Reshaping an antibody against prefoldin subunit 5

The starting design was an antibody Fv that sat against a largely helical face of prefoldin subunit 5 (PFD5) from Arabidopsis thaliana. All structures and binding effects described here were computed, with nothing measured in a laboratory.

Target sequence: MASSSSRGEMEKMGIDQLKALKEQADLEVNLLQDSLNNIRTATVRLDAAAAALNDLSLRPQGKKMLVPLTASLYVPGTLDEADKVLVDIGTGYFIEKTMDDGKDYCQRKINLLKSNFDQLFEVAAKKKSVADEAGMVLQAKVKQLTAATTS

Starting design: VH: EVQLVESGGGLVRPGRSLRLSCTVSGFTFGDYAMSWVRQAPGKGLEWISFIRSKAYGGTTRYAASVKGRFTISRDDSKNIAYLQMNSLKTEDTAVYYCARDEDYGIYWEGYFDLWGQGTTVTVSS VL: DIQMTQSPSSLSASVGDRVTITCRTSQGISSALAWYQQKPGKAPKLLIFDASSLESGVPSRFSGSGSGTVFTLTISSLQPEDFAAYYCQQFNSYPLTFGQGTRLEIK

A model of the two together, with the target as the first chain:
């Protein structure tokens, strides 16, 4: 059972209940914001990969470049086929794709991340609204209590 | 060992309810989205529901055939996913599989690298 | 919803044969297609994802190809353990949908 509190249900809550609700909502918002940043970072990296694939596809076959053998040792080499790349498939393996297939793969992933970002942003906005409403109701109840004790 | 184990299947009359459980072991359940997929006797596979990890909103989706009657949920502390099935119909008779979504975290791609062995639900009068 | 149509619905072949199963989609799905094998009484097992990528532990005689609306699964040299049903599945958009299946029988 997941429920969001309405303004009316919040106004029935005691001050301690409202504090707990606000604290939990704030924590959830922070976690969702971290997740949104993860998606943004991945999107930036895929945009960079797509740009690199585009740049690579404009280069002639056989252009010389340094080819790593280890983290510290490089040897001269050439692009073997200018229209093919290795793509990380997320399971510890790389697969060969044409440059166009690699660009299409990156674009599909970017579109997926953008859609996921939009969905998660909406969830975070709703949770933030709950936190803000709880804060406003809490502040109003504290004011009422303070007014009653001073009068 | 990495595995998913479904339980809670059985014989029920139409209109009744049943709750399926999917118990997860061998990996960090909270990092993954999870789906339920069913297979009617002698028929193909039908995706029916998924739930996203809580870090990514815990959001759910349902196939039209079950929307409004079934509710997917998760308890990450117990490593269990649930499928609450209400208002069961004879058409809901199937083997129910839980399945792990390959992408944990950010992609939510919807292909399934790990499946349970299934639990059978029979809805008949 | 994206409809998935497999052909043939069933086929018989001998050990050593090359077998091809086709999956057609009602809309373009780029490379968002997976193939599963299901033996009688067992859960499906992932063979291919992203149209052509072989899942870890799957024999190299299995291969996938295609993009857009037409995809194929190929078994280059059929083995006795390959008797099973085969399903394609799109993961381009929700609801996720499967093909109706292809039953492969070994002569």
């Amino acid at each position: 059972m997941a429920s969001s509190s309405s303004r009316g249900e919040m106004e029935k809550m005691g001050i301690d209940q409202l504090k707990a609700l606000k604290e939990q909502a704030d924590l959830e918002v922070n976690l969702l914001q971290d997740s949104l940043n993860n998606i943004r970072t991945a999107t930036v990296r895929l945009d960079a990969a797509a740009a690199a694939l585009n740049d690579l596809s404009l280069r002639p076959q056989g252009k010389k470049m340094l080819v790593p053998l280890t983290a510290s040792l490089y040897v001269p080499g050439t692009l073997d086929e200018a229209d093919k790349v290795l793509v990380d498939i997320g399971t510890g393996y790389f697969i060969e794709k044409t440059m166009d297939d690699g660009k299409d793969y990156c674009q599909r992933k970017i579109n997926l991340l953008k859609s996921n970002f939009d969905q998660l942003f909406e969830v975070a906005a709703k949770k933030k609204s709950v936190a803000d409403e709880a804060g406003m109701v809490l502040q109003a109840k504290v004011k009422q209590l303070t007014a009653a004790t001073t009068s | 060992e990495v595995q998913l184990v479904e339980s809670g299947g059985g014989l029920v009359r139409p209109g009744r309810s049943l709750r399926l459980s999917c118990t997860v072991s061998g990996f960090t359940f909270g990092d993954y989205a999870m789906s339920w997929v069913r297979q009617a006797p002698g028929k193909g596979l039908e995706w029916i529901s998924f739930i996203r990890s809580k870090a990514y909103g815990g959001t759910t989706r349902y196939a039209a055939s079950v929307k409004g009657r079934f509710t997917i949920s998760r308890d990450d502390s117990k490593n269990i996913a649930y499928l609450q099935m209400n208002s069961l119909k004879t058409e809901d008779t199937a083997v129910y599989y839980c399945a792990r979504d390959e992408d944990y975290g950010i992609y939510w791609e919807g292909y399934f690298d790990l499946w349970g062995q299934g639990t059978t639900v029979t809805v008949s009068s | 919803d994206i409809q998935m149509t497999q052909s043939p619905s069933s086929l018989s072949a001998s050990v050593g044969d090359r077998v091809t199963i086709t999956c057609r989609t009602s809309q373009g799905i780029s490379s968002a297609l997976a193939w599963y094998q299901q033996k009688p009484g067992k859960a499906p097992k992932l063979l291919i994802f992203d149209a052509s990528s072989l899942e870890s532990g799957v024999p190299s005689r299995f291969s996938g190809s295609g993009s857009g609306t037409v995809f194929t699964l190929t078994i280059s040299s059929l083995q006795p353990e390959d008797f099973a049903a085969y399903y394609c599945q799109q993961f381009n958009s929700y609801p996720l949908t499967f093909g109706q299946g292809t039953r492969l029988e070994i002569k």

The prefixes H: and L: mark the antibody's heavy and light chains, and unprefixed residues belong to the target. Numbering runs sequentially along each chain.

The CDR-H3 loop supplied the center of the interface. H:Ile106 and H:Tyr107 rested on a surface including Ile39, Leu46 and Leu113, with their backbones hydrogen bonded to Asn116. H:Trp108 lay against that asparagine, and H:Glu109 formed salt bridges with Arg108 and Lys109. CDR-H2 reached Ser35, Gln119 and Leu120, while L:Ala32 and L:Asp50 met Arg108. Each step began from the best design so far, the incumbent.

The first step changed H: aspartate 31 to arginine and H: arginine 61 to glutamate. The predicted outcome was about the same affinity, so the starting design stayed. H:Arg31 found no lasting partner, and H:Glu61 only grazed Gln119, as the arginine had. Both charge reversals may have been too peripheral to matter.

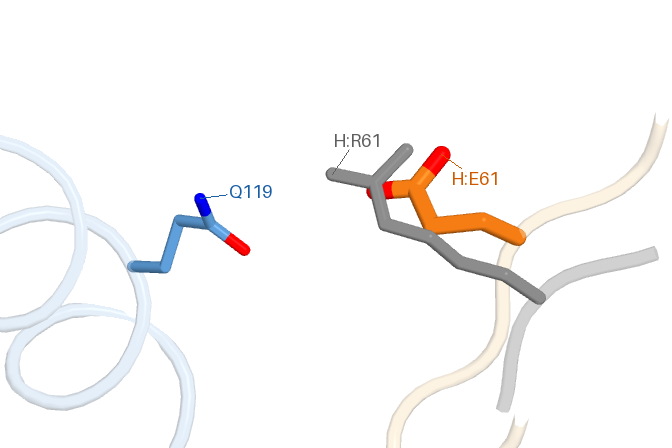
H: arginine 61 to glutamate beside Gln119, with the old side chain in gray, the new one in orange and the target in blue. Dashes in these pictures mark polar contacts in a single prediction; a bond that most other predictions lack is treated as absent in the text.

After H: arginine 61 to glutamate, H: aspartate 103 to serine and H: glycine 105 to aspartate, the modeled interface was slightly more stable, and this design became the incumbent. H:Glu61 and H:Ser103 had no regular contact, but H:Asp105 now brushed Ile89 and H:Trp108 settled against Leu120. Replacing a flexible glycine may have steadied the loop, though no single change could be credited.

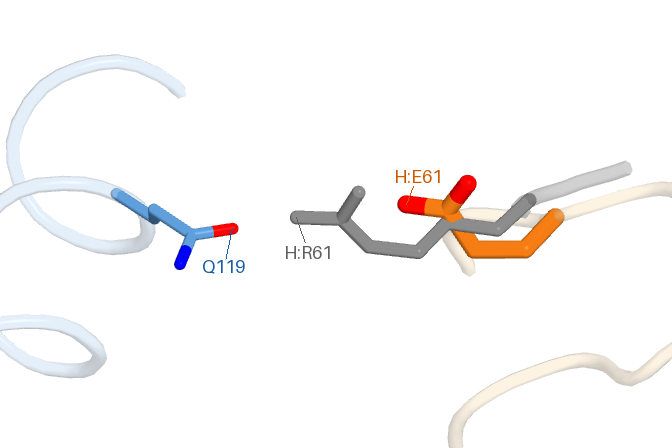
H: arginine 61 to glutamate, shown with Gln119.

When H: threonine 59 to tyrosine was modeled with the reversions H: serine 103 to aspartate and H: aspartate 105 to glycine, the complex was greatly destabilized. H:Thr59 had lightly touched Val123, but the variant could not be placed reliably on the target, leaving no new contacts to interpret. The bulky ring, the reverted loop or both could have been responsible. The incumbent stayed.

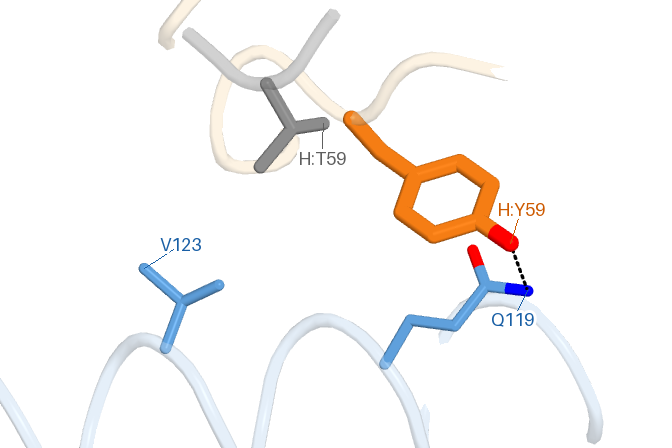
H: threonine 59 to tyrosine, shown with Gln119 and Val123.

The next variant combined the same two reversions with L: serine 30 to tyrosine. Its predicted affinity was probably lower, and it was set aside. L:Tyr30 lay against Asp104 as well as the serine's partner, Arg108. However, L:Ser31 lost its hydrogen bond to Arg108, H:Ala55 left Leu31 and H:Trp108 left Leu120. Those losses may have outweighed the ring's wider reach.

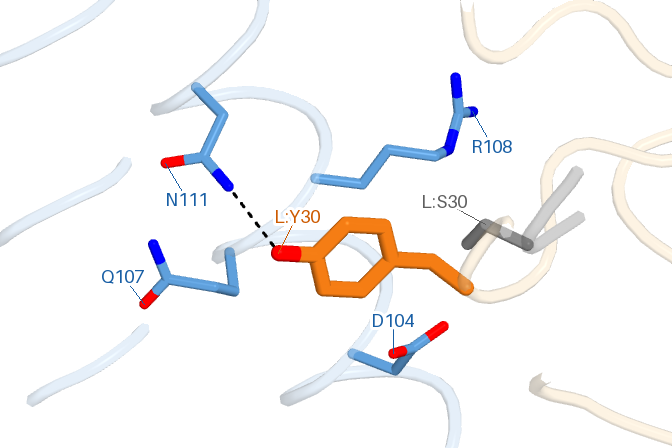
L: serine 30 to tyrosine among Asp104, Gln107, Arg108 and Asn111.

Following H: alanine 33 to tyrosine, again with both reversions, the computed complex was less stable, and the incumbent held. None of the changed residues engaged the target. Other contacts appeared, including a salt bridge from L:Asp50 to Lys97, but H:Trp108 again lost Leu120. Since the last three variants shared the reversions, the incumbent's H:Ser103 and H:Asp105 seemed useful as a pair, although they were never tested on their own.

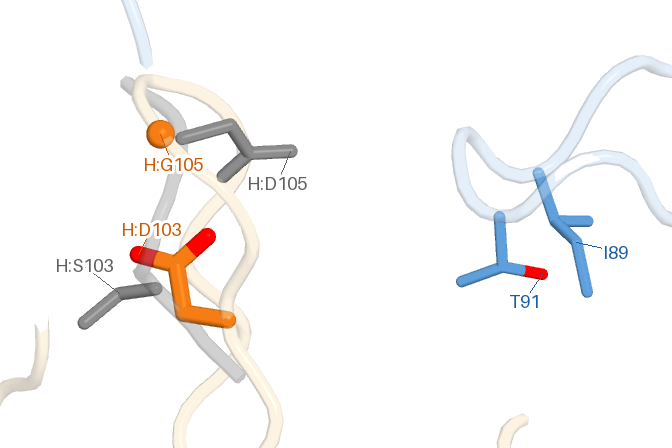
H: serine 103 to aspartate and H: aspartate 105 to glycine, shown with Ile89 and Thr91.

With H: threonine 59 to isoleucine and L: serine 53 to isoleucine, the antibody was predicted to bind more tightly, and both changes were carried forward. The threonine had only skimmed Val123, whereas H:Ile59 packed against it and Gln119. Likewise, L:Ile53 turned a glancing touch on Ile95 into close packing. Elsewhere, L:Ala32 met Arg108 and L:Asp50 met Tyr105. Each change put a larger, nonpolar side chain opposite a hydrophobic target residue, which plausibly shielded more oily surface from water. Their separate contributions remained unknown.

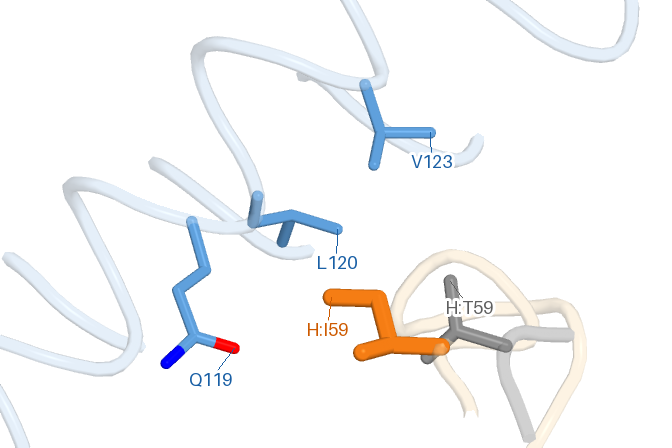
H: threonine 59 to isoleucine, shown with Gln119, Leu120 and Val123.

For H: isoleucine 59 to phenylalanine alone, the prediction was a loss of affinity, so the isoleucine stayed. The ring still reached Gln119 and Val123, but contacts shifted across the interface. H:Ile106 traded Asn38 for Ala42, L:Asp50 left Tyr105 and paired with Lys109, and L:Ile53 came away from Ile95. The larger side chain may have nudged the antibody out of position, a reading that also fit the earlier tyrosine here.

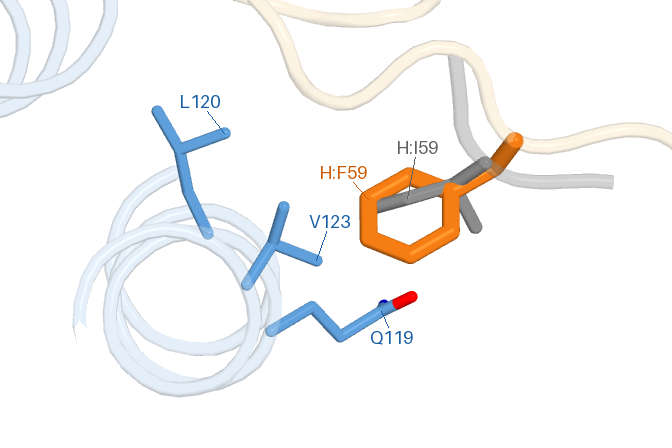
H: isoleucine 59 to phenylalanine, shown with Gln119, Leu120 and Val123.

The modeled interface after H: glycine 110 to aspartate was about as stable as before, and the change was dropped. Neither residue held on to the target. H:Tyr56 lost Ile39 and Leu120, while gains elsewhere, including H:Lys54 on Leu31 and H:Tyr107 on Leu46, may have compensated.

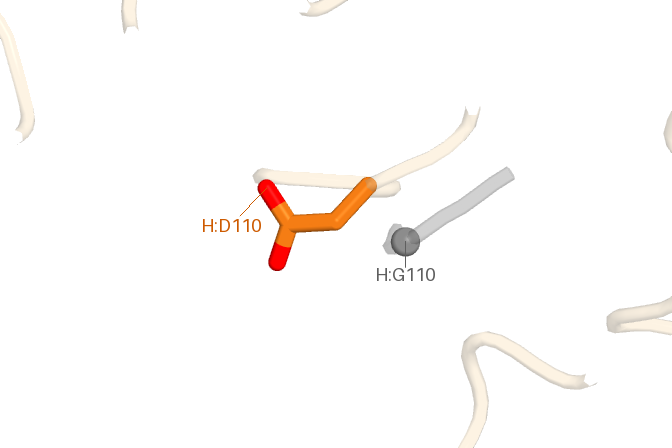
H: glycine 110 to aspartate, with no target residue near enough to show.

When L: tyrosine 94 to threonine was modeled, the complex was essentially unaffected, and the incumbent remained. This CDR-L3 position made no persistent target contact with either side chain, so removing the ring apparently took nothing from the interface.

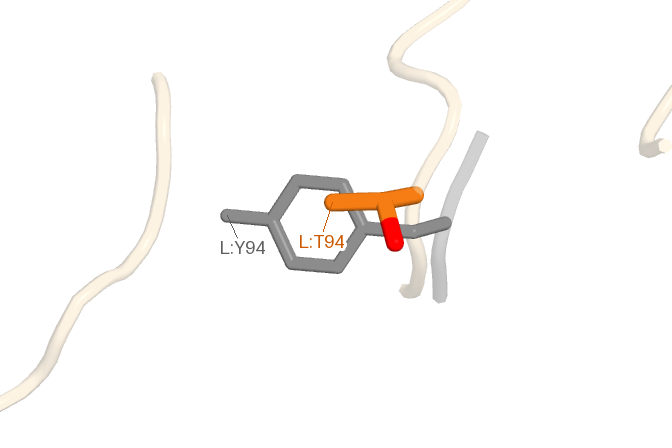
L: tyrosine 94 to threonine, with no target residue nearby.

A variant carrying H: tyrosine 104 to glutamate, L: aspartate 50 to glutamate and L: leucine 96 to tyrosine had higher predicted affinity and became the incumbent. Of the new residues, only L:Glu50 engaged the target. It kept the aspartate's packing on Tyr105 and salt bridge to Arg108, but gave up the bridge to Lys97. L:Ser30 also gained a hydrogen bond to Asp104. The longer acid may have met Arg108 more comfortably, and added negative charge may have suited this basic patch, but the contacts did not settle which change helped.

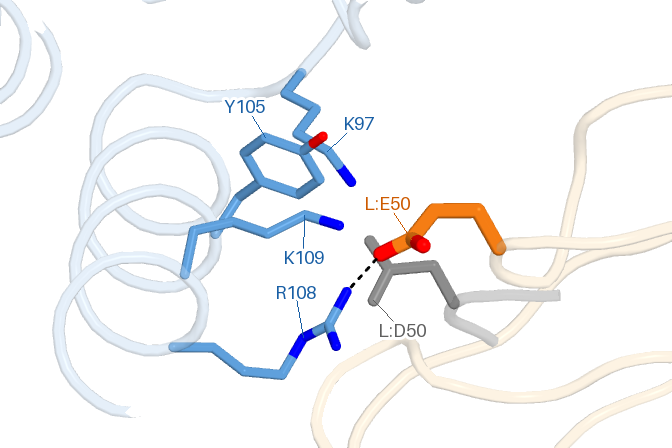
L: aspartate 50 to glutamate among Lys97, Tyr105, Arg108 and Lys109.

Following H: alanine 33 to threonine and H: glutamate 102 to arginine, the complex was computed to be about equally stable, and neither was kept. H:Thr33 stayed clear of the target. H:Arg102 reached Thr91 and Tyr93, which the glutamate had not, but only faintly. New packing elsewhere, such as H:Lys54 on Glu28, brought no evident benefit.

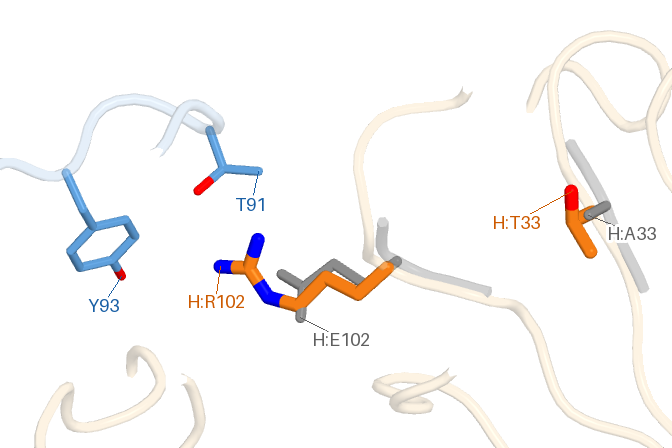
H: glutamate 102 to arginine and H: alanine 33 to threonine, shown with Thr91 and Tyr93.

With H: tyrosine 56 to asparagine, the antibody was expected to bind about as tightly, leaving the incumbent in place. The tyrosine had rested on Ser35, Ile39 and Leu120, while the smaller asparagine merely brushed Leu32, Ser35 and Leu120. H:Trp108 picked up Leu120, perhaps covering part of the loss. A ring that looked well seated was thus replaceable in the model.

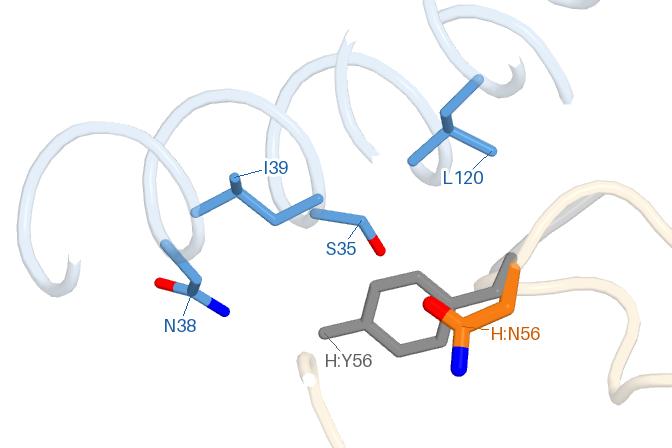
H: tyrosine 56 to asparagine among Ser35, Asn38, Ile39 and Leu120.

Next came H: alanine 33 to threonine by itself, with no appreciable change in predicted affinity. Neither side chain had a steady target partner. Indirect shifts seemed to balance, with H:Trp108 gaining Leu120, for example, as H:Ile59 lost Gln119. The alanine was retained.

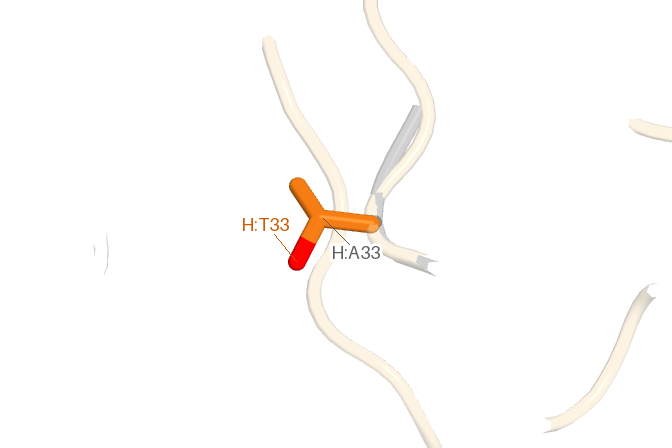
H: alanine 33 to threonine, with no target residue close enough to draw.

After H: glutamate 102 to arginine and H: glycine 110 to aspartate, the computed interface was roughly as stable as the incumbent's, and both were left behind. Neither position made a lasting contact before or after. As in the earlier step with H:Asp110, H:Tyr56 slipped off Ile39 and Leu120 while H:Lys54 found Leu31.

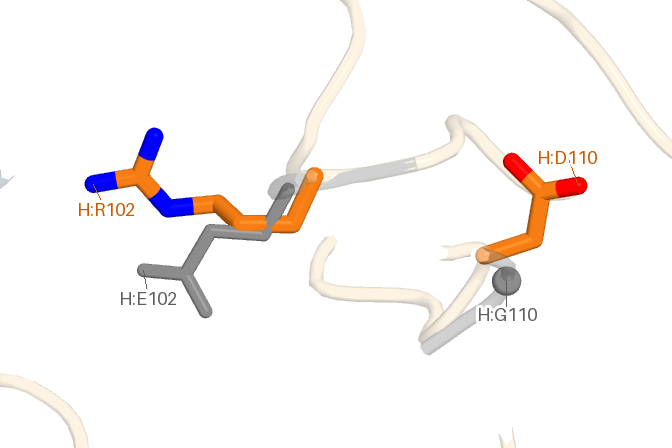
H: glutamate 102 to arginine and H: glycine 110 to aspartate, with no target residue in range.

The variant with H: serine 103 to glycine and L: asparagine 92 to leucine roughly matched the incumbent in predicted affinity and was not adopted. H:Gly103, like the serine, stayed off the target. L:Leu92 pressed against Arg108, which the asparagine had only grazed, and H:Lys54 formed a salt bridge with Glu28. These gains were possibly offset as L:Ala32 lost Arg108 and H:Ile59 lost Gln119.

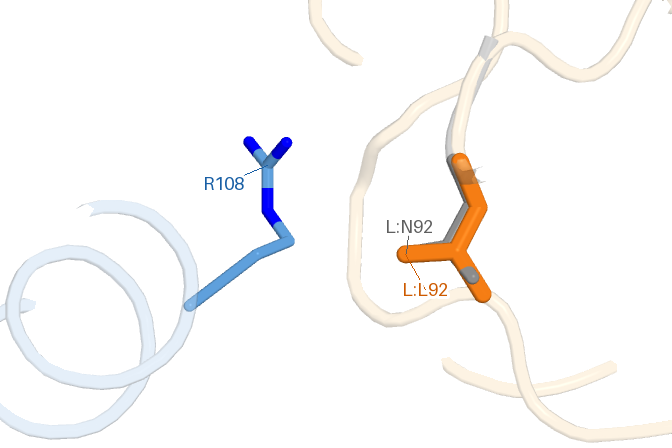
L: asparagine 92 to leucine beside Arg108.

The best design overall therefore carried H:Ile59, H:Glu61, H:Ser103, H:Glu104, H:Asp105, L:Glu50, L:Ile53 and L:Tyr96. It was predicted to bind far better than the starting design, with moderate confidence in the modeled interface.

Final design: VH: EVQLVESGGGLVRPGRSLRLSCTVSGFTFGDYAMSWVRQAPGKGLEWISFIRSKAYGGITEYAASVKGRFTISRDDSKNIAYLQMNSLKTEDTAVYYCARDESEDIYWEGYFDLWGQGTTVTVSS VL: DIQMTQSPSSLSASVGDRVTITCRTSQGISSALAWYQQKPGKAPKLLIFEASILESGVPSRFSGSGSGTVFTLTISSLQPEDFAAYYCQQFNSYPYTFGQGTRLEIK

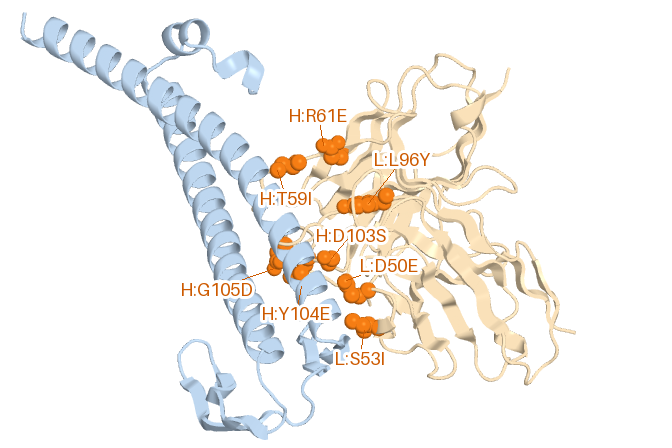
The final complex, with the target in pale blue, the antibody in pale orange and side chains that differ from the start as orange spheres.

The predictions favored a binder centered on CDR-H3, with nonpolar and aromatic residues from H:Ile106 to H:Trp108 against the helices, backbone hydrogen bonds to Asn116, and acidic H:Glu109 facing Arg108 and Lys109. That stretch was never varied, so its importance was inferred from contacts alone. Around it, the favored design had another acid, L:Glu50, at Arg108 and branched hydrophobic side chains on the flanks: H:Ile59 on Gln119 and Val123, and L:Ile53 on Ile89, Tyr93 and Ile95.

The predictions argued against an aromatic ring in place of H:Ile59 and, less directly, against reverting H:Ser103 and H:Asp105 together. Extra contacts alone were a poor guide, since a gain in one place often came with a loss in another. The models favored side chains that matched the local chemistry and were sized to leave the rest of the interface seated.